# Side-chain changes in a nanobody designed against a Chloroflexota SCP2 domain-containing protein

The starting design was a 121-residue nanobody (VHH) modelled against the strands and adjoining loops of an SCP2 domain-containing protein from Chloroflexota. All structures and effects were derived by computation, and none was measured experimentally.

Target sequence: MPTFETAEDMQDVLRAMAELIQADAALLQASKGKNLTISYEFPDLDVFFYTNFLDGSVEAGLDEWEDADIQLTMDSDIFDGMFTGRVNAAKAAMKGELAFSGNVASAMRLQGLMDDFKRLYLQAKG

Starting nanobody: QVQLVESGGGLVQAGGSLRLSCAASGFTNIILDMAWYRQAPGKEREWVAAIRVSNGHTRYADSVKGRFTISRDNAKNTVYLQMNSLKPEDTAVYYCNVLEKSARGLFEYYWGQGTQVTVSA

Co-folded model of the target and the binder:
Amino acid sequence: MPTFETAEDMQDVLRAMAELIQADAALLQASKGKNLTISYEFPDLDVFFYTNFLDGSVEAGLDEWEDADIQLTMDSDIFDGMFTGRVNAAKAAMKGELAFSGNVASAMRLQGLMDDFKRLYLQAKG
Amino acid sequence: QVQLVESGGGLVQAGGSLRLSCAASGFTNIILDMAWYRQAPGKEREWVAAIRVSNGHTRYADSVKGRFTISRDNAKNTVYLQMNSLKPEDTAVYYCNVLEKSARGLFEYYWGQGTQVTVSA
Repeated sequence: MPTFETAEDMQDVLRAMAELIQADAALLQASKGKNLTISYEFPDLDVFFYTNFLDGSVEAGLDEWEDADIQLTMDSDIFDGMFTGRVNAAKAAMKGELAFSGNVASAMRLQGLMDDFKRLYLQAKG
Repeated sequence: QVQLVESGGGLVQAGGSLRLSCAASGFTNIILDMAWYRQAPGKEREWVAAIRVSNGHTRYADSVKGRFTISRDNAKNTVYLQMNSLKPEDTAVYYCNVLEKSARGLFEYYWGQGTQVTVSA
């Protein structure tokens, strides 16, 4: 059974997560000294998401972000798995469940943010 | 049978231009991205530019932004890389890359054999 049945179901959760991300003290502190832009695409639902770290501020939303440092592409169930801790991102990429585009150094900086993202995602799901 | 055929490489002086082409054939599933990578001698292969087939959105590595342009011919499944203001640091083998979403829903990368670009000082 899919985690999200409609684009709107996923968008509701991502919208809540974006609000939490932009207000989170740990992510704001982690954004200091970073300029890192991340876009997400979920082709099964035609949904977009972005998180941008801009030296002391964090922006997130559901628009397409065309010129991101990192582009992640995956079906929505894989995103849910990664951000609930059920799916390891590196293993998903090896299996072909996740596609990544961007430089390796940017990917390593994203990995350091995963615990905070997981915490906020679980909060957004309720 | 999937084929990616690059062309357009060569020798050029710094400041010059080259246009690479990659013709993709034999894909039976959805092509999501067409992209260019490059590998300089003794270095790891690095991403250069990509275009999302569904909407035409383009992305570039910082080192080529403003100098390189990726584009696609909608009729031919052919991707191009226009390389302007070339520098000796752009010297590399350039590889065409296709990201396909298979009928099973898995993302798969396919690679061409590469075309050599050499930029002399």

Residues are numbered sequentially along each chain, without an antibody numbering scheme. CDR2 faced a largely acidic surface. Its R52 formed a salt bridge with target E41 and a hydrogen bond to T73, while binder N55, H57 and R59 reached the area around target E64, E66, Q71 and S101. In CDR3, F107 nestled among target P43, T73, M74 and G96 to A99, supported by binder L99, L106 and Y109, and K101 paired with target D75. In the framework, W47 met target S101 and G102, K65 paired with target D67, and D62 lay near the like-charged target D69.

Each design was made from, and compared with, the best design up to that point, termed the template. All changes refer to the binder.

## 1. L106Y and F107Q

The changes were L106Y and F107Q in CDR3, and the predicted hold on the target was far looser. L106 had rested on target G96, while F107 had packed extensively and shared a backbone hydrogen bond with that glycine. The new design could not be placed reliably. Exchanging a well-surrounded ring for a polar amide was a plausible cause, although the two changes were not separated.

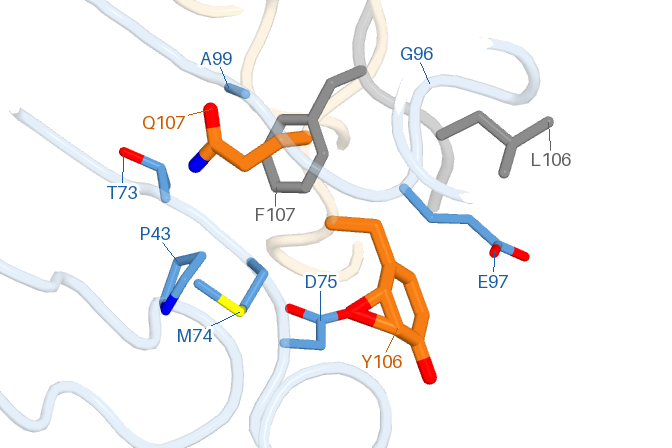
L106Y and F107Q near target P43, T73, M74, G96 and A99, with old side chains in gray, new ones in orange and target residues in blue. Throughout, dashed lines are the polar contacts of just the one model drawn; the text counts only contacts that most of the models share.

## 2. Y109H

Y109H in CDR3 was predicted to make the nanobody bind worse. The tyrosine had lain against target A99 and hydrogen-bonded to the backbone of F100. Histidine gave no dependable binding geometry, perhaps because its smaller, more polar ring covered the alanine less well.

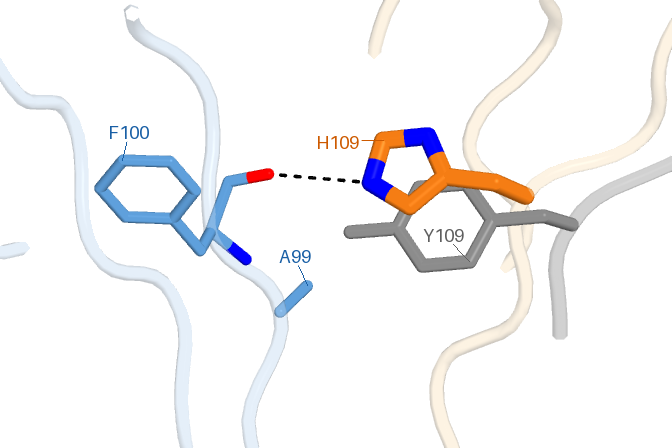
Y109H beside target A99 and F100.

## 3. R52A

R52A in CDR2 amounted to a large loss for computed binding. Alanine could supply neither the salt bridge to target E41 nor the hydrogen bond to T73, and the arrangement of the complex became uncertain. This suggested that the long, charged arginine helped anchor CDR2 on the target's strands.

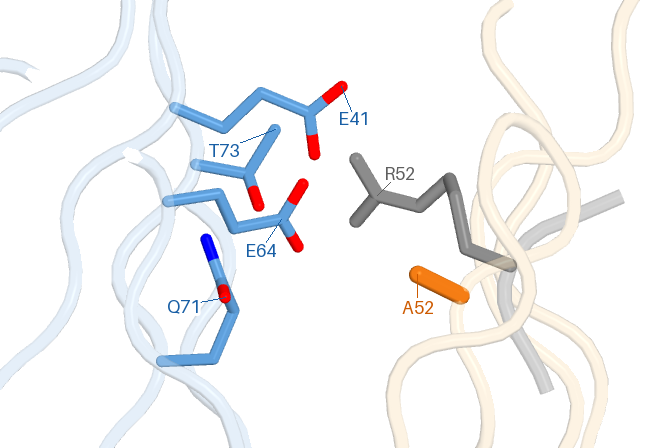
R52A with target E41, E64, Q71 and T73.

## 4. Y109Q

The binder bearing Y109Q fell far short of the template in predicted binding. No trustworthy placement emerged once the tyrosine contacting target A99 and F100 was gone. Glutamine can also form hydrogen bonds, yet it fared worse than histidine, which pointed to the ring as the useful feature.

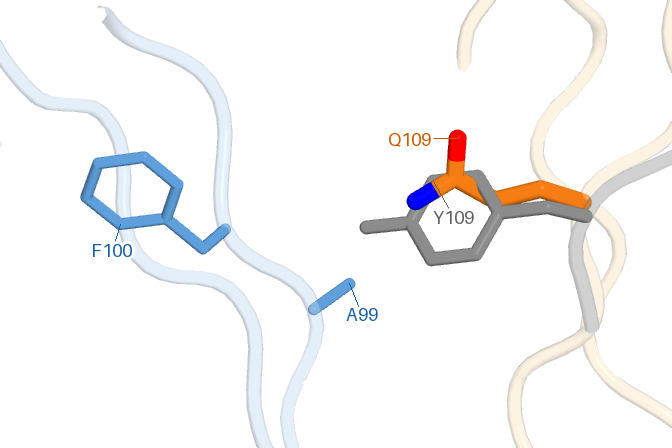
Y109Q beside target A99 and F100.

## 5. S54K

When S54K was made in CDR2, predicted binding went up. Serine had made no persistent contact, whereas lysine formed a salt bridge with target D46. Its length and positive charge apparently brought more of the acidic surface within reach. This design became the template.

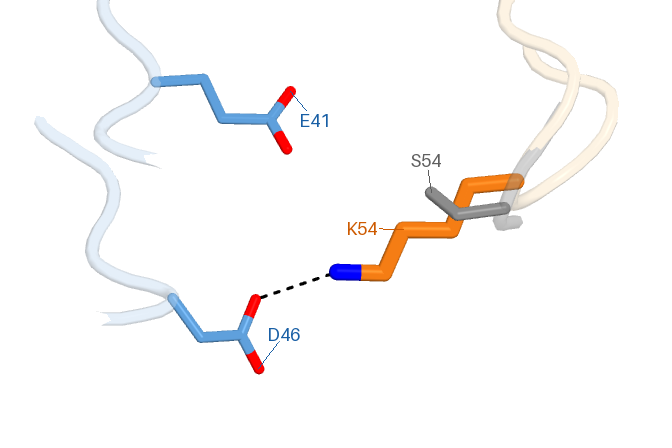
S54K with target E41 and D46.

## 6. R52Y and L106I

With the changes R52Y and L106I, the modelled hold was looser. Y52 hydrogen-bonded to target D46 in place of the arginine's links to E41 and T73, while I106 still rested on target G96.

The nanobody shifted, so that its L32, W47 and K54 gained packing against target P43, D67 and D46, respectively. Meanwhile, H57 lost its packing on target E66, and R59 lost its contacts with target Q71 and S101. Removal of the arginine was the likelier cause, given design 3, and the template was retained.

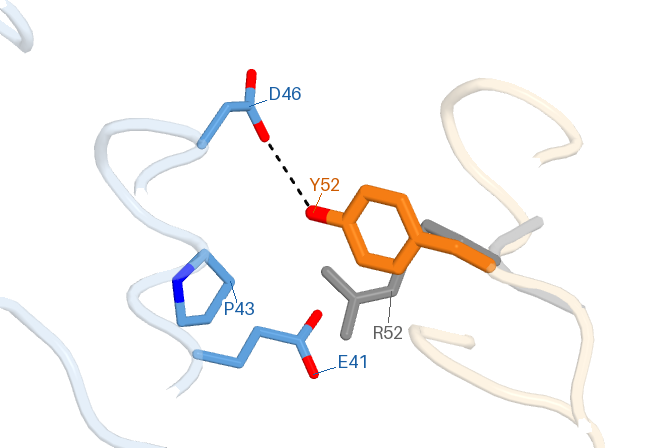
R52Y near target E41, P43 and D46, with the old binder superposed on the new pose.

## 7. K54N and L106K

Together, K54N and L106K were predicted to make the nanobody bind far worse. The first removed the charge that paired with target D46, and the second put a charge where leucine had touched target G96. The complex could not be modelled with confidence, and this design alone could not show which change was responsible.

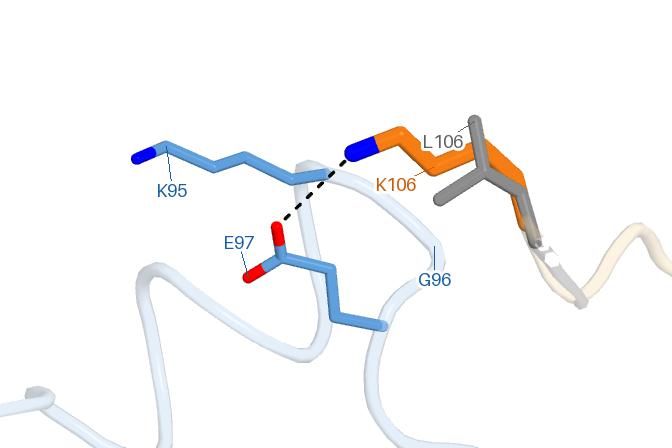
L106K beside target K95, G96 and E97.

## 8. K101Y

K101Y in CDR3 represented a gain for predicted binding. The lysine's salt bridge to target D75 gave way to a hydrogen bond with the same residue, and the tyrosine packed against both P43 and D75. Added ring packing, with a polar link preserved, seemingly outweighed the lost charge pair. K101Y joined S54K in the template.

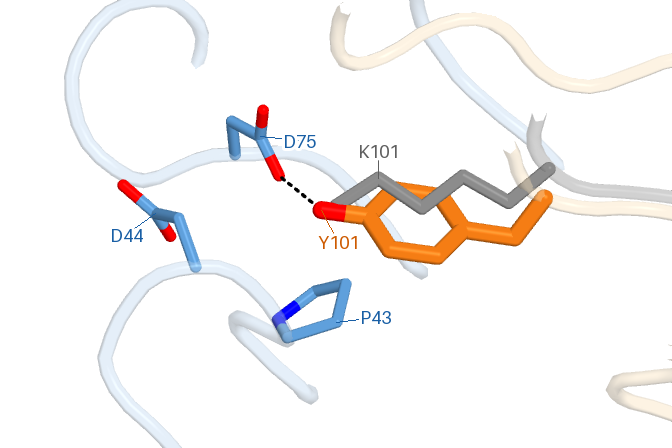
K101Y with target P43, D44 and D75.

## 9. L106K

The binder bearing L106K performed about like the template in the calculations. Leucine had only grazed target K95, G96 and E97, whereas lysine hydrogen-bonded to the K95 backbone and formed a salt bridge with E97. The cost of desolvating and ordering a flexible lysine may have cancelled these gains, and the change was not kept. Its neutrality cast suspicion on K54N in design 7, although the templates differed.

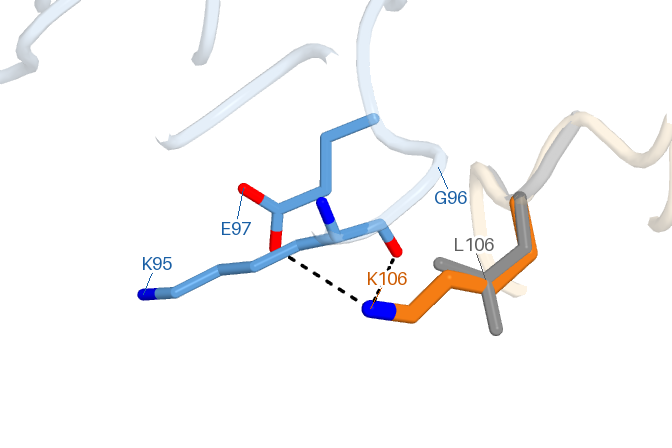
L106K with target K95, G96 and E97.

## 10. Y101L

When Y101L was introduced, expected binding went down. Leucine kept no stable contact, forfeiting the packing on target P43 and D75 and the hydrogen bond to D75. Hydrophobicity alone therefore seemed insufficient at a position where tyrosine offered greater reach, a flat face and a hydroxyl group.

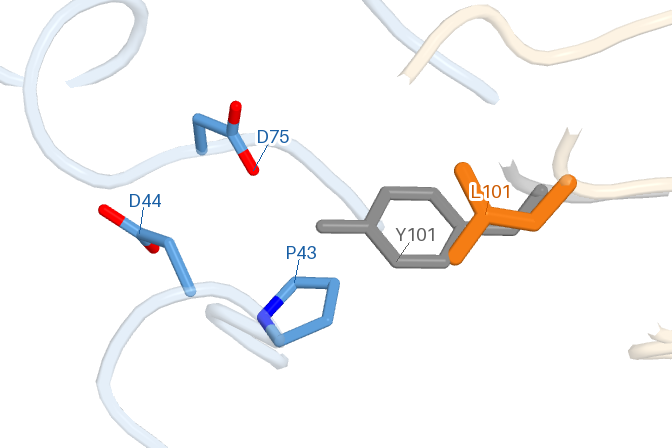
Y101L with target P43, D44 and D75.

## 11. G105E

The change G105E in CDR3 loosened the predicted hold. Glycine had lightly brushed target D75, G96 and E97. Glutamate pressed against D75, bringing like charges together, and elsewhere the salt bridge from binder K65 to target D67 disappeared. Repulsion probably outweighed the added packing.

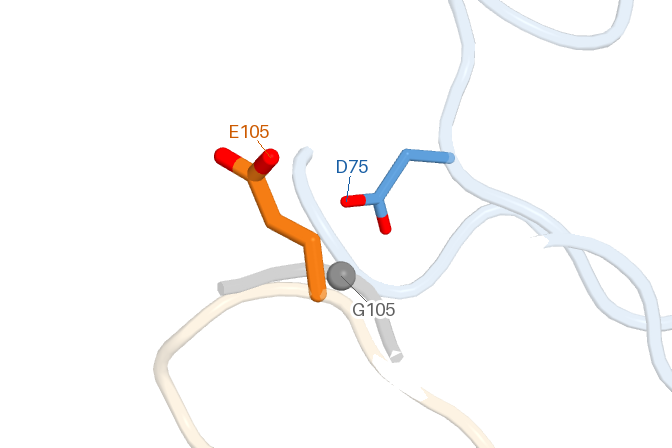
G105E beside target D75.

## 12. G56N and Y109F

G56N in CDR2 and Y109F in CDR3 were together predicted to make the nanobody bind better. Position 56 had no lasting target contact before or after. In the template, Y109 had retained only its hydrogen bond to the target F100 backbone, and F109 instead packed against target A99. Binder R59 also gained packing on target A68, as did binder F107 on target P43.

The result fitted the idea that the ring at 109 mattered more than the hydroxyl, but neither change was tested alone. Both were carried into the template.

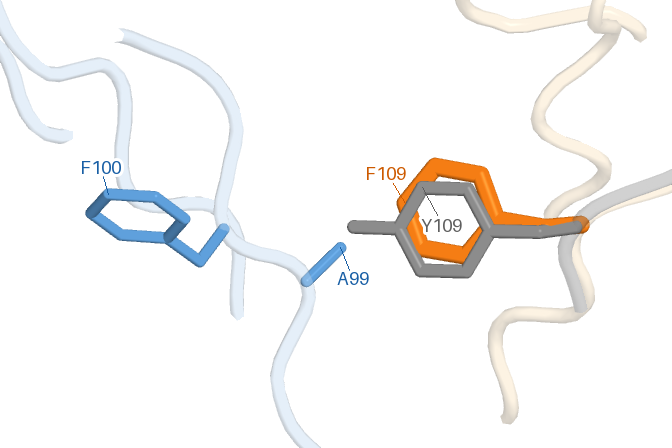
Y109F beside target A99 and F100.

## 13. K54V and H57R

K54V with H57R, both in CDR2, amounted to a large loss for modelled binding. K54 had by then bridged to target E41 as well as D46, and valine reached neither. R57 kept the histidine's packing on target E64 and E66 and replaced its hydrogen bond with salt bridges to both. Packing was also lost between binder L32 and target T73, and between binder F107 and target L98. New charge pairs at 57 apparently could not compensate for these losses, though the arginine might itself have contributed to them.

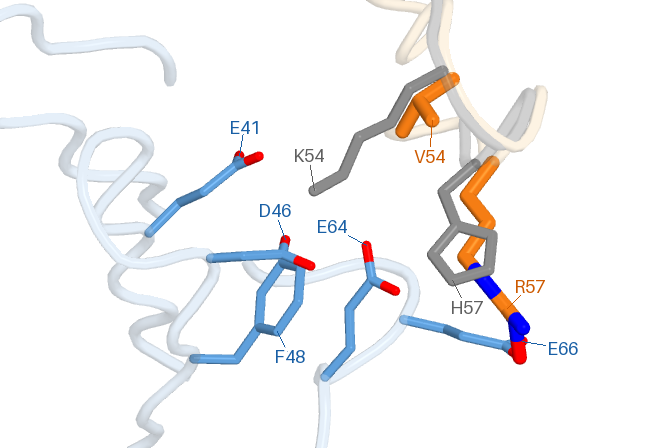
K54V and H57R with target E41, D46, F48, E64 and E66.

## 14. A103P

The binder bearing A103P in CDR3 roughly matched the template in predicted binding. Neither alanine nor proline engaged the target consistently, and the loop appeared to tolerate the more rigid residue. The change was not adopted.

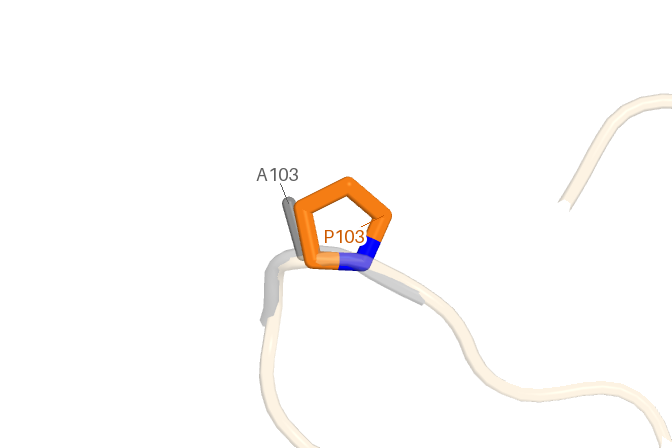
A103P, with no target residue near enough to be shown.

## 15. Y101K and E108R

When Y101K and E108R were made in CDR3, computed binding dropped steeply. The ring that had packed on target P43 and D75 was removed, while E108 had had no regular target partner to lose. No reliable complex was obtained, leaving the role of the charge reversal at 108 unresolved.

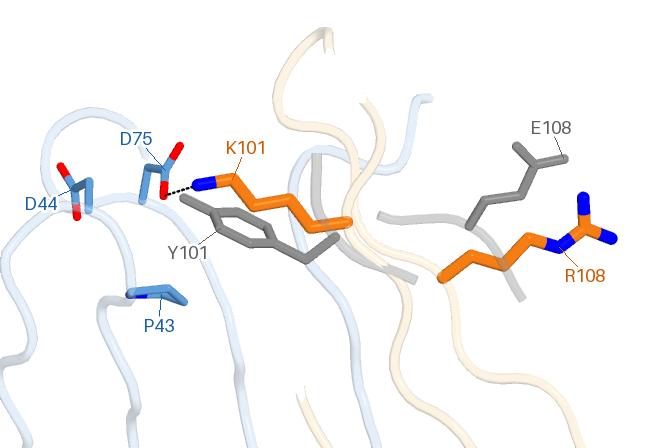
Y101K and E108R with target P43, D44 and D75.

## 16. Y101K

With Y101K as the only change, the predicted hold was far looser. Lysine restored the original salt bridge to target D75 but lacked the tyrosine's packing. Binder L106 regained packing on target G96, while binder L32 and F107 lost theirs on target T73 and L98, respectively. The reversion could thus have sufficed to explain design 15, and it suggested that tyrosine also helped seat other parts of the interface.

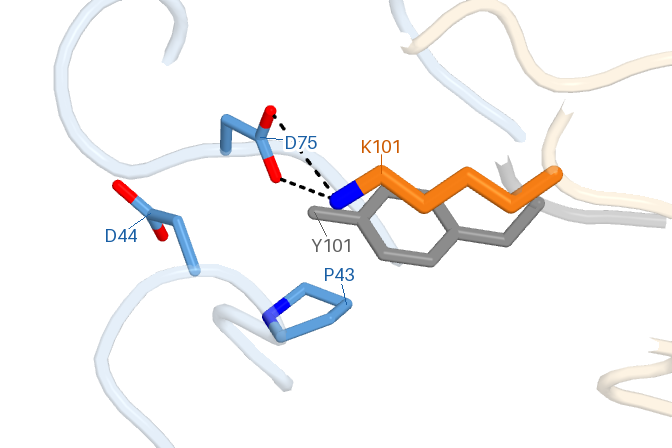
Y101K with target P43, D44 and D75.

## 17. R59N and G105S

R59N in CDR2 and G105S in CDR3 were predicted to make the nanobody bind far worse. R59 had stretched along target D67, A68 and Q71 and hydrogen-bonded to S101, while G105 had skimmed target D75, G96 and E97. The new design had no well-defined placement. Asparagine was probably too short to replace the arginine, and serine may have crowded the loop, but their effects could not be separated.

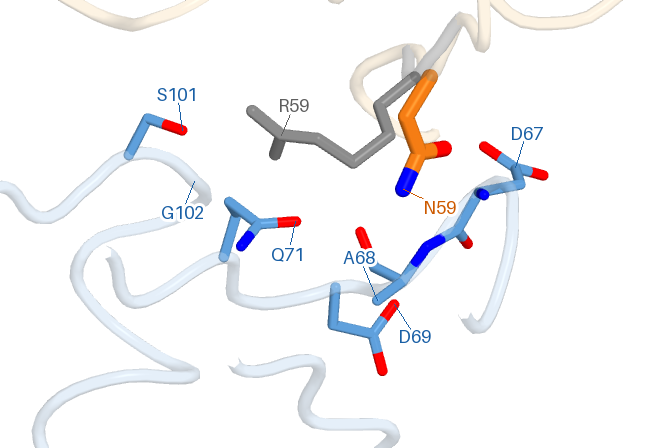
R59N near target D67, A68, Q71 and S101, with the variant superposed on the earlier design's pose.

## Final design

The best design overall was design 12, which carried S54K, G56N, K101Y and Y109F. Its predicted binding was far better than that of the starting nanobody, and its interface was modelled with moderate confidence.

Final nanobody: QVQLVESGGGLVQAGGSLRLSCAASGFTNIILDMAWYRQAPGKEREWVAAIRVKNNHTRYADSVKGRFTISRDNAKNTVYLQMNSLKPEDTAVYYCNVLEYSARGLFEFYWGQGTQVTVSA

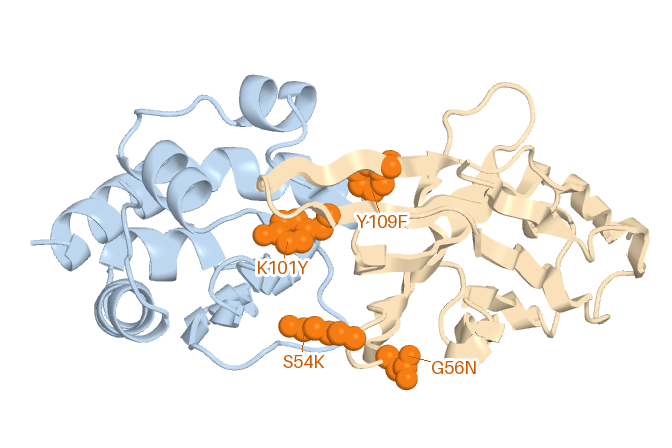
The whole final complex, with the target in pale blue, the binder in pale orange and side chains that differ from the start as orange spheres.

## What the target favored in a binder

In CDR2, the predictions favored long, positively charged side chains: arginine at 52 for target E41 and T73, and lysine at 54 for target E41 and D46. Arginine at 59 also appeared worth keeping, although it was changed only as part of a pair.

In CDR3, they favored aromatic packing. Tyrosine at 101 served better against target P43 and D75 than lysine or leucine. A six-membered ring at 109 suited target A99, and phenylalanine at 107 made the broadest contacts, though its contribution was never isolated. Proline at 103 and lysine at 106 were tolerated without benefit.

The predictions argued against removing the basic residues of CDR2, replacing the CDR3 rings with smaller or nonaromatic side chains, or placing an acid at 105 beside target D75. Despite the acidic surface, a new salt bridge did not guarantee better predicted binding: added positive charge helped at 54, made little difference at 106, and was a poor substitute for tyrosine at 101.